Sequence changes in a binder for an Ani s 5-like cation-binding domain protein

The target is an SXP/RAL-2 family protein, an Ani s 5-like cation-binding domain-containing protein from Ascaridoidea.

Target sequence: MALLQPQWTTLELLTPKFLSDATAEARQQFAQIIFDNSLTIAQIREKLNEWAAQQGPEIQSEFEAAQMEMKSGLEQVSKAIPQSSLSDAAKEAFAKLQEMVADMDQTAGQQREQIMSYIDSLPQEVRSEMNGYIQSVVKDAVVAIKAKIQ

Starting binder, the first parent sequence: MEELKELFEAAYKVMFIFLAIIFVMKARLERRIERVRKAKKEGDPKKLKEEKQELQEDLEDFEKFAEKFLKISDELLEKAEKKKKKKKKKKK

Predicted structure:
């Protein structure tokens, strides 16, 4: 089990509808684009739009819907963090990460290194607080959904 | 296994994108719940059965994702604590 093509098996939990409906070849092409550290973020976005257009109207529509959902999710994060009980230092750290992710002109590799270096520079207390916040959001989401199903 | 862990470690270091994914998955589940309620009101037993199955499948996927994330997050915190203990010993 662990020796078979694990990258698609392990990504099934994160797979949006447009990838589930795509062929295995199309999913592999998508992965080659998002994991290419030599492309700028702008180039990745452009190549993903071209990729989606090649898959036909159903998958293209699903991809565009997923982009809108992600945009809405990012807007919710931007509103939630300032209203949280996080320290000012943790709120500033999340804001700095948001700025780094928004830089479309760096390569994916440069962005990753910048983000990793920044996180490593933070006091351990700040990193622990940020991690604890993410864990609490995940746990609260599970509880809230299960309560609505009952 | 190791590839999923590497993916989570990368996403963990870009923490706010990971939060956005959680909000997206939660919103999708809430929409599924609404579809089940709507099918129940319309009195279409075939559609109700189908929507309940889709909700259950998406919920299982979300719970598996949440479980794996929390496990990897705990492992990363344990590694950080061990590095701190080594640094304290070296200062002496």
């Amino acid at each position: 089990m662990a020796l078979l093509q694990p990258q698609w098996t392990t990504l099934e939990l994160l797979t949006p509808k447009f990838l589930s409906d795509a062929t295995a070849e199309a999913r592999q092409q998508f992965a080659q684009i998002i994991f290419d550290n030599s492309l700028t973020i702008a180039q990745i976005r452009e190549k993903l739009n071209e990729w989606a257009a090649q898959q036909g109207p159903e998958i293209q529509s699903e991809f565009e819907a997923a982009q809108m959902e992600m945009k809405s999710g990012l807007e919710q994060v931007s509103k939630a963090i300032p209203q949280s009980s996080l320290s000012d230092a943790a709120k500033e750290a999340f804001a700095k990460l948001q700025e780094m992710v928004a830089d479309m002109d760096q390569t994916a590799g440069q962005q990753r290194e910048q983000i990793m270096s920044y996180i490593d520079s933070l006091p351990q207390e700040v990193r622990s607080e940020m991690n604890g916040y993410i864990q609490s959001v995940v746990k609260d989401a599970v509880v809230a959904i299960k309560a609505k199903i009952q | 296994m190791e590839e999923l862990k590497e993916l989570f470690e990368a996403a963990y270091k870009v923490m706010f994108i990971f939060l956005a994914i959680i909000f997206v998955m939660k919103a999708r589940l809430e929409r599924r719940i609404e579809r089940v309620r709507k099918a129940k009101k319309e009195g279409d037993p075939k559609k109700l059965k189908e929507e309940k199955q889709e909700l259950q499948e998406d919920l299982e996927d979300f719970e598996k994702f949440a479980e794996k994330f929390l496990k990897i997050s705990d492992e990363l915190l344990e590694k950080a604590e061990k590095k701190k203990k080594k640094k304290k010993k070296k200062k002496k």

Every structure, contact and verdict on binding below is computed, and nothing here has been measured in a laboratory.

1. The first step makes two neighbouring swaps in the binder's helix 1, L to Y at position 7 and F to Y at position 8. In the parent sequence, L7 rests against target F35 and F8 against target L14. Predicted binding is essentially unchanged, so the parent sequence stays. Neither tyrosine keeps a steady contact with the target, although binder I21 now reaches L14 and F23 reaches V137. Since the original contacts vanish at no clear cost, they are probably not essential.

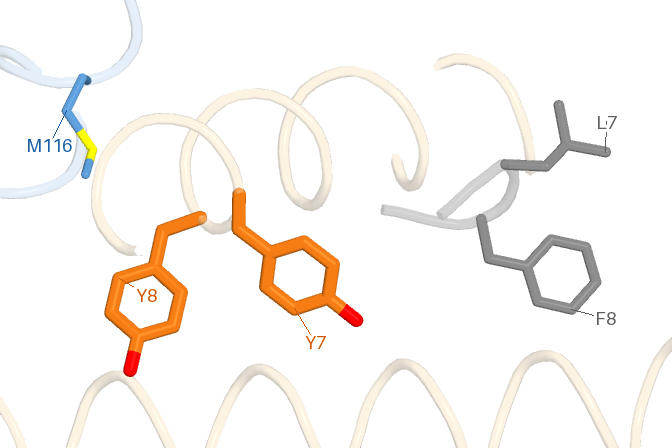
Close-up of L7Y and F8Y with the old binder laid onto the new pose: old side chains gray, new ones orange, target residue M116 blue. Dashes in these pictures mark polar contacts in a single prediction; only those that persist from model to model count as bonds in the text.

2. Two swaps come next: V to K at position 24, in helix 2, and K to Y at position 84, in helix 4. V24 sits against target E69, while K84 only grazes target Q124. The pair is predicted to weaken binding, and the parent sequence is kept. Lysine's positive charge could in principle suit E69, but the modelled complex is too uncertain to show where either new side chain goes, so contacts cannot explain the loss.

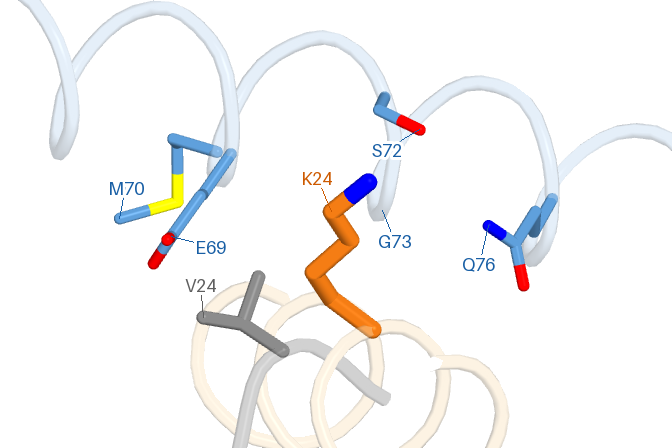
Close-up of V24K near target residues E69, M70, S72, G73 and Q76.

3. This step pairs F to L at position 23 with R to K at position 37, both in helix 2. F23 covers target Q76 and V77; R37 has only a loose touch on K148. Binding is predicted to stay about level, and the parent sequence does not change. L23 holds on to both Q76 and V77, perhaps because it is still greasy, if smaller. K37 has no steady contact. Elsewhere, binder E81 gains a hydrogen bond to target Q124, while F16 loses V101 and L55 loses I149.

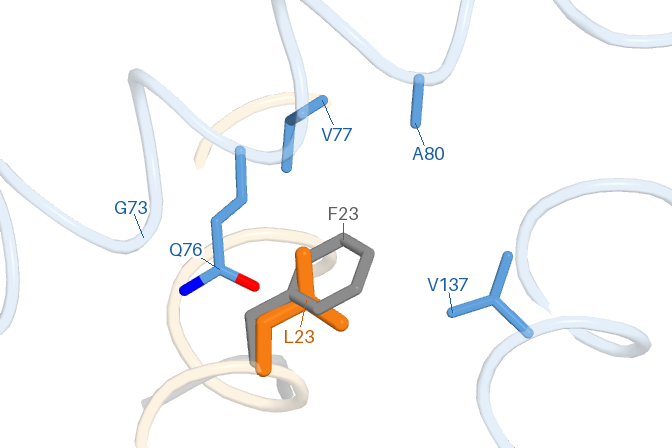
Close-up of F23L near target residues G73, Q76, V77, A80 and V137.

4. Helix 1 now takes K to E at position 5 and E to K at position 6, which reverses the order of two opposite charges and leaves the net charge alone. Neither residue has a steady contact with the target. The result is a large predicted gain, and this double swap becomes the new parent sequence. Positions 5 and 6 still touch nothing steadily, and a few contacts even disappear: F16 with target L97 and V101, and L77 with N131. The contacts don't account for the gain. The placement of charge along helix 1 may matter, but the two swaps are not separated here.

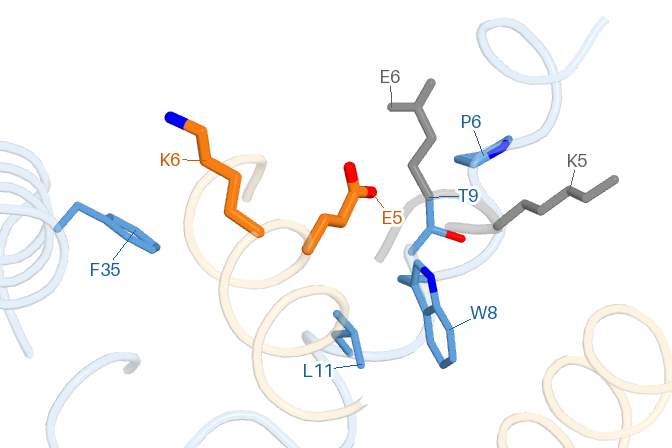
Close-up of K5E and E6K with the old binder laid onto the new pose, near target residues P6, W8, T9, L11 and F35.

5. Position 24 is tried again, this time alone, with V to L. The valine lies against target E69, and leucine is just as greasy but slightly larger. Binding is predicted to weaken greatly, so the parent sequence stands. No trustworthy placement emerges for L24. The extra size may be unwelcome at this spot, but there are no readable contacts to confirm it.

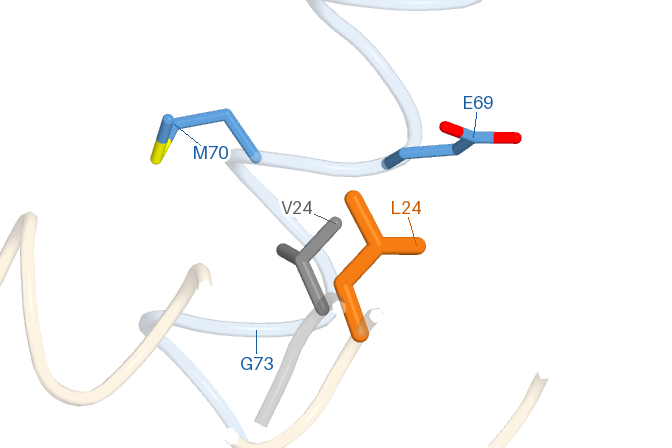
Close-up of V24L near target residues E69, M70 and G73.

6. A single swap, E to G at position 30 in helix 2, removes a side chain that forms a salt bridge with target K148. The step is predicted to weaken binding, and E30 stays in the parent sequence. G30 merely brushes target I145. The likely reason is simple: glycine has no charge to offer the lysine.

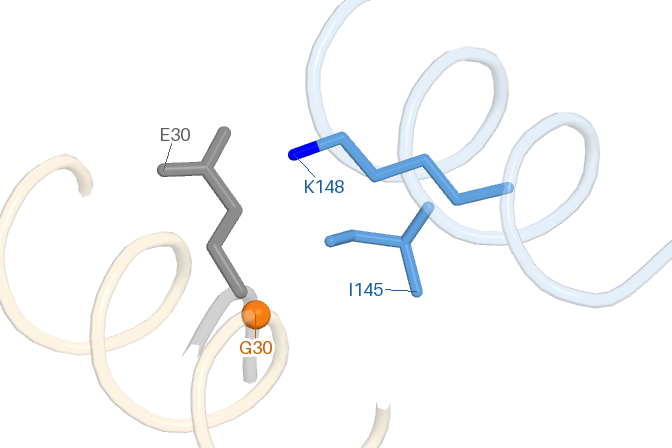
Close-up of E30G near target residues I145 and K148.

7. Here R to Q at position 31, in helix 2, is combined with L to F at position 70, in helix 3. R31 forms a salt bridge with target E69, and L70 lies over Q135, V138 and K139. Together they bring a predicted loss, and the parent sequence is unchanged. F70 keeps all three of its neighbours, and binder S73 gains a hydrogen bond to N131, but Q31 has no steady contact. Losing the positive charge opposite E69 is the more visible cost, though neither swap was tested alone.

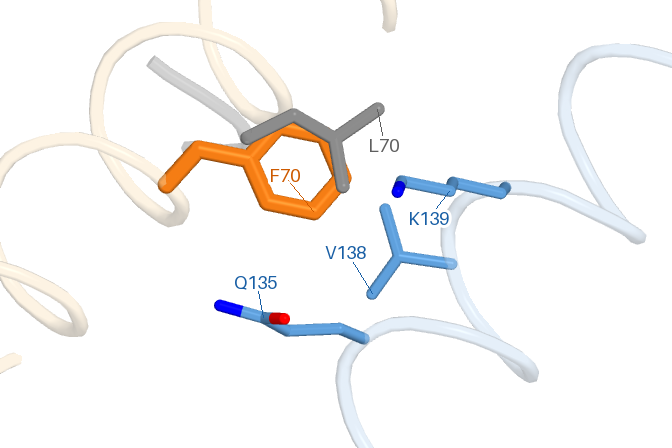
Close-up of L70F near target residues Q135, V138 and K139.

8. M to Q at position 1, in the loop at the start of the chain, accompanies V to T at position 24. M1 has no steady target contact; V24 again rests on E69. A large predicted loss follows, and both swaps are dropped. On paper the contacts look respectable: the T24 side chain hydrogen-bonds to the backbone of E69 and still packs there, and binder E9 gains a salt bridge with target R112. Only L19's contact with F94 goes missing. The contacts leave the size of the loss unexplained, although threonine does bring polarity where valine had none.

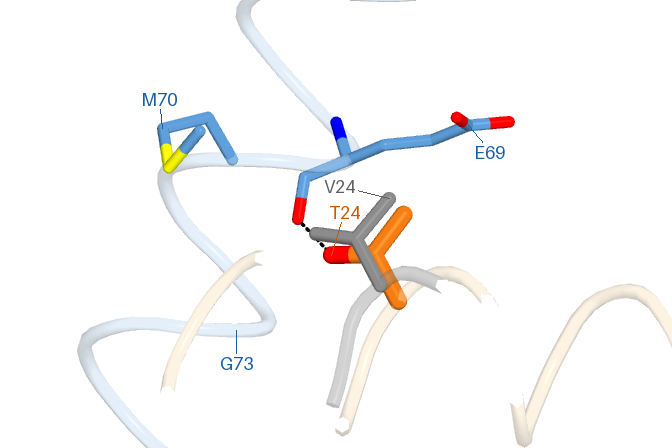
Close-up of V24T near target residues E69, M70 and G73.

9. The next step swaps K to L at position 6 in helix 1, replacing one of the charges the parent sequence now carries. K6 has no steady contact with the target. Even so, binding is predicted to weaken greatly, and K6 is retained. L6 finds no partner on the target either; the one new contact is binder L77 against N131. A greasy side chain with nothing on the target to cover may simply be a poor replacement for a charged one.

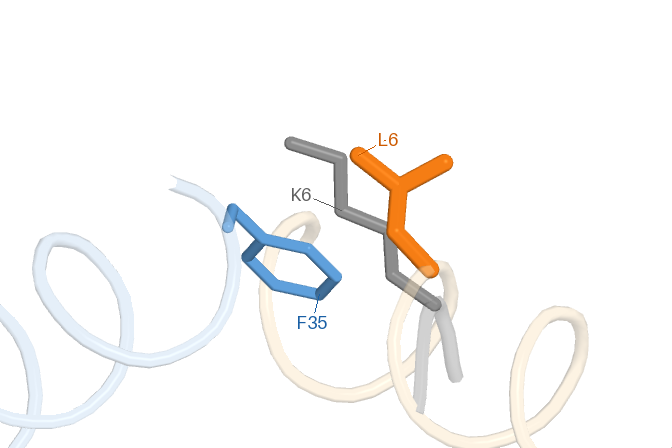
Close-up of K6L near target residue F35.

10. V to I at position 14, in the loop between helices 1 and 2, joins A to Y at position 66, in helix 3. Both original residues make only light contact, V14 with target I115 and A66 with V138 and V142. The pair is predicted to weaken binding, and the parent sequence remains. Yet both new side chains pack more firmly on those same residues, and F8 and L29 gain L14 and L13. In exchange, L70 lets go of V138 and K139, and D74 loses its hydrogen bond to Q135. The bulky tyrosine may be crowding its neighbours, but the step cannot separate it from the isoleucine.

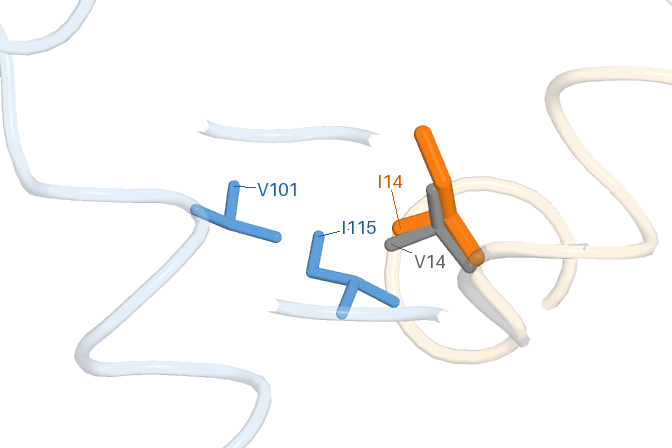
Close-up of V14I near target residues V101 and I115.

11. F to L at position 23 returns, now by itself and in the newer parent sequence. The phenylalanine covers target Q76 and V77. This time the predicted loss is large, and F23 stays. L23 keeps Q76 but gives up V77, while I21 gains M70 and S73 gains a hydrogen bond to N131. Leucine is smaller and has no aromatic ring, so it probably covers less of this patch. The same swap was about neutral in the starting binder beside R37K, so its cost seems to depend on the surrounding sequence.

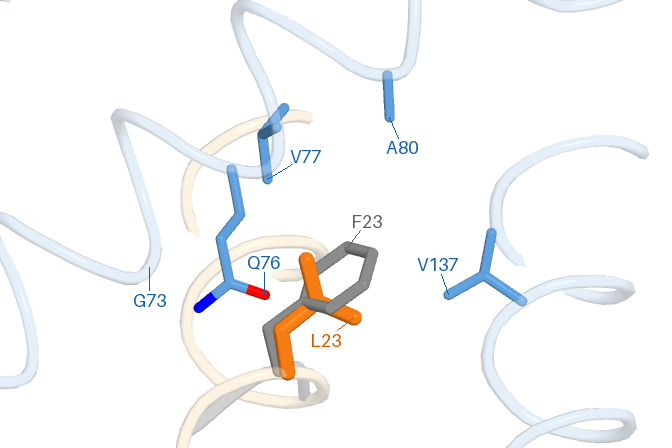
Close-up of F23L near target residues G73, Q76, V77, A80 and V137.

12. In helix 4, A to P at position 80 changes a residue with no steady target contact. Alone, it is predicted to strengthen binding, and P80 enters the parent sequence. The proline touches nothing on the target, but the whole pose shifts. I21 gains M70 and F62 gains I145; L19 loses F94 and Y133, D74 loses its hydrogen bond to Q135, and K26 ends up near the like-charged K148. With gains and losses this mixed, the contacts do not explain the improvement.

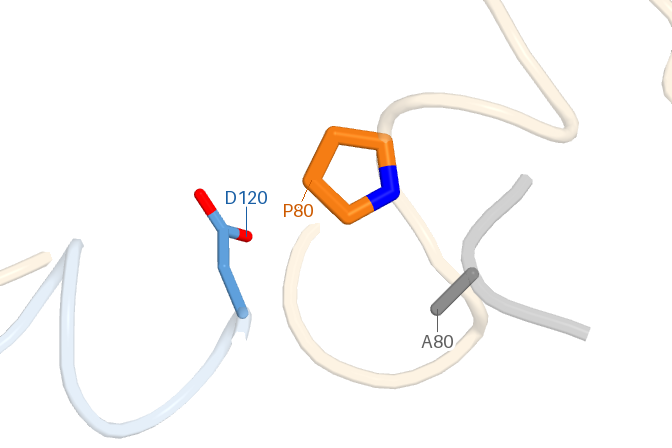
Close-up of A80P with the old binder laid onto the new pose, near target residue D120.

13. Two helix 2 positions change at once: A to N at position 20 and E to W at position 30. A20 nestles against target G73 and L74, and E30 holds its salt bridge with K148. Binding is predicted to weaken greatly, so neither swap is kept. N20 does gain contacts, its side chain hydrogen-bonding to the backbone of M70 and L74, and W30 packs on K148. But I21 loses M70 and F23 loses Q76. Tryptophan gives K148 no opposite charge, which may be part of the cost; the share owed to N20 is unknown.

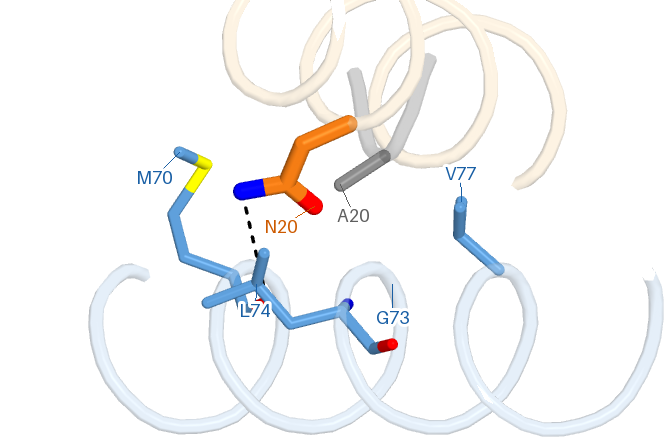
Close-up of A20N near target residues M70, G73, L74 and V77.

14. This step combines R to Y at position 28, in helix 2, with E to P at position 78, in the loop before helix 4. R28 forms a salt bridge with target E69, and E78 hydrogen-bonds to Q124, S128 and N131. The outcome is a predicted loss, and the parent sequence holds. Y28 packs on L13 instead, P78 stays against S128 and N131 without the hydrogen bonds, and L77's backbone loses its own bond to Q124. D74 does regain Q135. Giving up charged and polar partnerships for plain packing is a plausible cause, with the two swaps' shares unresolved.

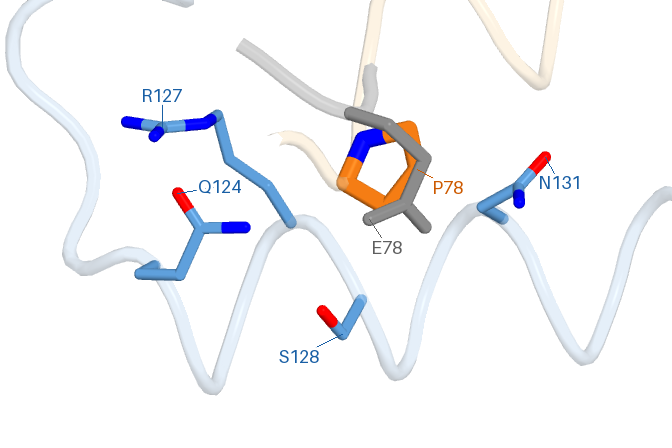
Close-up of E78P near target residues Q124, R127, S128 and N131.

15. V to N at position 14 is tried together with K to Y at position 84. V14 packs on target V101, and K84 has no steady contact. The pair brings a predicted gain and becomes the new parent sequence. The pose shifts again: N14 now lies against I115, Y84 still touches nothing steadily, L4 meets L11, and Y12 gains a hydrogen bond to N131 along with packing on I134. F16 loses I81 and I21 loses M70, while K26 moves away from K148. The new Y12 contacts may help, but credit cannot be divided between the swaps.

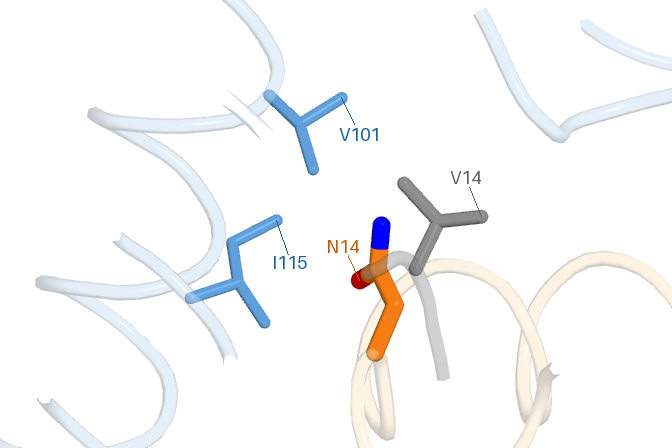
Close-up of V14N near target residues V101 and I115.

16. A to V at position 20 revisits the small residue beside target G73 and L74, this time with a purely greasy side chain. Binding is predicted to weaken, and A20 is kept. V20 itself touches more of the target, adding M70 and V77. Meanwhile K13 loses I119 and its salt bridge with D120, and F65 loses L14. The larger side chain may fit only by disturbing contacts elsewhere.

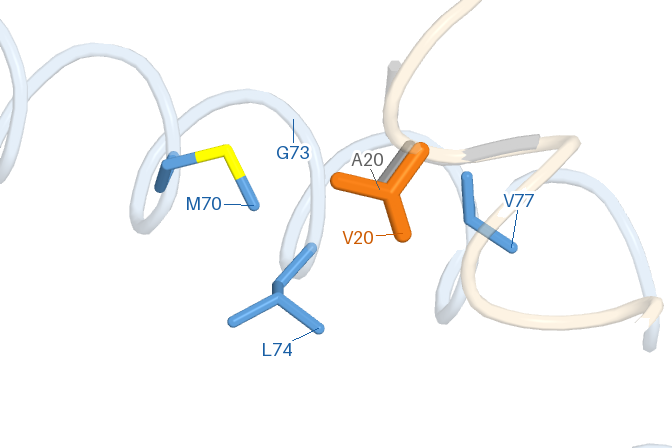
Close-up of A20V near target residues M70, G73, L74 and V77.

17. The swaps here are K to Y at position 26, in helix 2, and F to S at position 69, in helix 3. K26 lies along target A141 and I145; F69 covers I134, Q135 and V138. A large predicted loss results, and the parent sequence is unchanged. Y26 keeps its neighbours and adds A144, but S69 has no steady contact at all. K13 also loses I119 and D120. Serine is too small and polar to replace the phenylalanine's greasy cover, a likely cause that the paired swap leaves unproven.

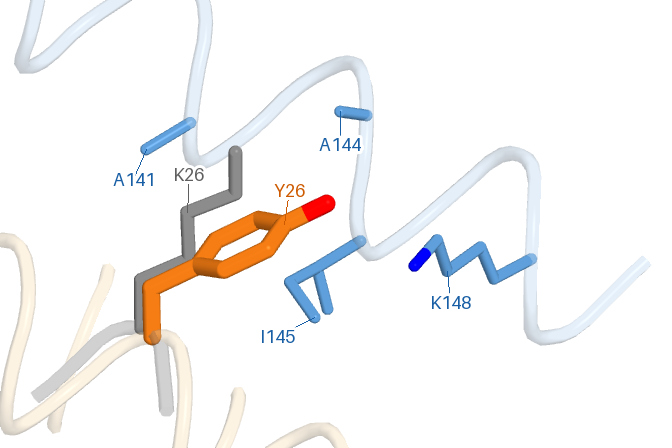
Close-up of K26Y near target residues A141, A144, I145 and K148.

18. M to Y at position 15, at the start of helix 2, is made alone. The methionine packs on target M130, N131 and I134. Binding is predicted to weaken greatly, and M15 stays. Y15 touches more residues, reaching F94, L97 and I119 as well as M130 and I134, but loses N131. Around it, F16 loses L97, K13 loses I119 and L4 loses L11. The bulkier ring may be pushing its neighbours out of place.

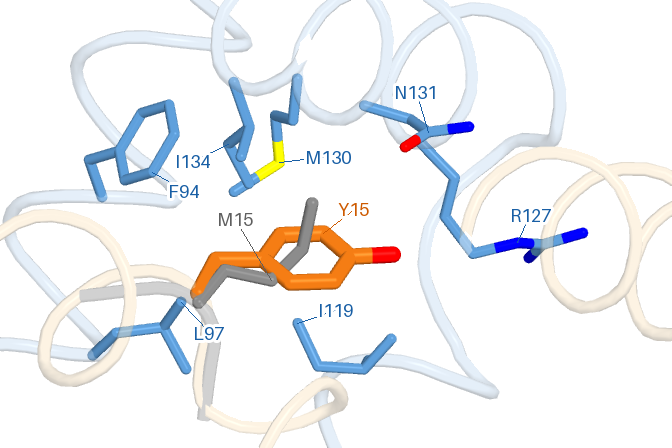
Close-up of M15Y near target residues F94, L97, I119, R127, M130, N131 and I134.

The best design overall is the parent sequence set at step 15, which carries K5E, E6K, V14N, A80P and K84Y. Its binding is predicted to be far stronger than the starting binder's.

Final binder: MEELEKLFEAAYKNMFIFLAIIFVMKARLERRIERVRKAKKEGDPKKLKEEKQELQEDLEDFEKFAEKFLKISDELLEKPEKKYKKKKKKKK

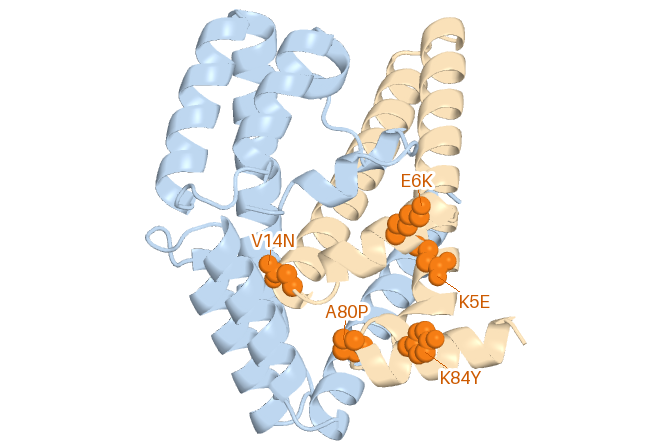
The whole final complex, with the target in pale blue, the binder in pale orange and the side chains that differ from the start as orange spheres.

What this target wants from a binder

The predictions favor a greasy helix 2 edged with charge. F16, L19 and F23 cover the target's patch around L74, V77 and L97, and M15 serves M130 and I134. At 15, methionine is favored over tyrosine. At 23, the aromatic ring is the safer choice, since leucine costs a lot in one background and little in another. Position 20 wants to stay small: valine alone is predicted to hurt, and asparagine fares badly in a pair. Position 24, beside E69, favors valine; lysine, leucine and threonine all come out worse, though only leucine was tested alone.

Charge should match the target's own. E30 facing K148 is the clearest case, with glycine alone predicted to cost binding. R28 and R31 facing E69 look worth keeping, as does E78 near Q124, S128 and N131, but their replacements came only in pairs. In helix 3, F69 and L70 cover V138 and its neighbours, and F69 is best left large and greasy, again on paired evidence.

Residues that don't touch the target still matter. K6 is favored over leucine, E5 and K6 together bring a large predicted gain, and P80 helps by itself, all for reasons the contacts don't show. N14 with Y84 is favored as a pair only. The main thing to avoid is judging a swap by its own new contacts: V20 and Y15 each touch more of the target, and both are predicted to bind less well.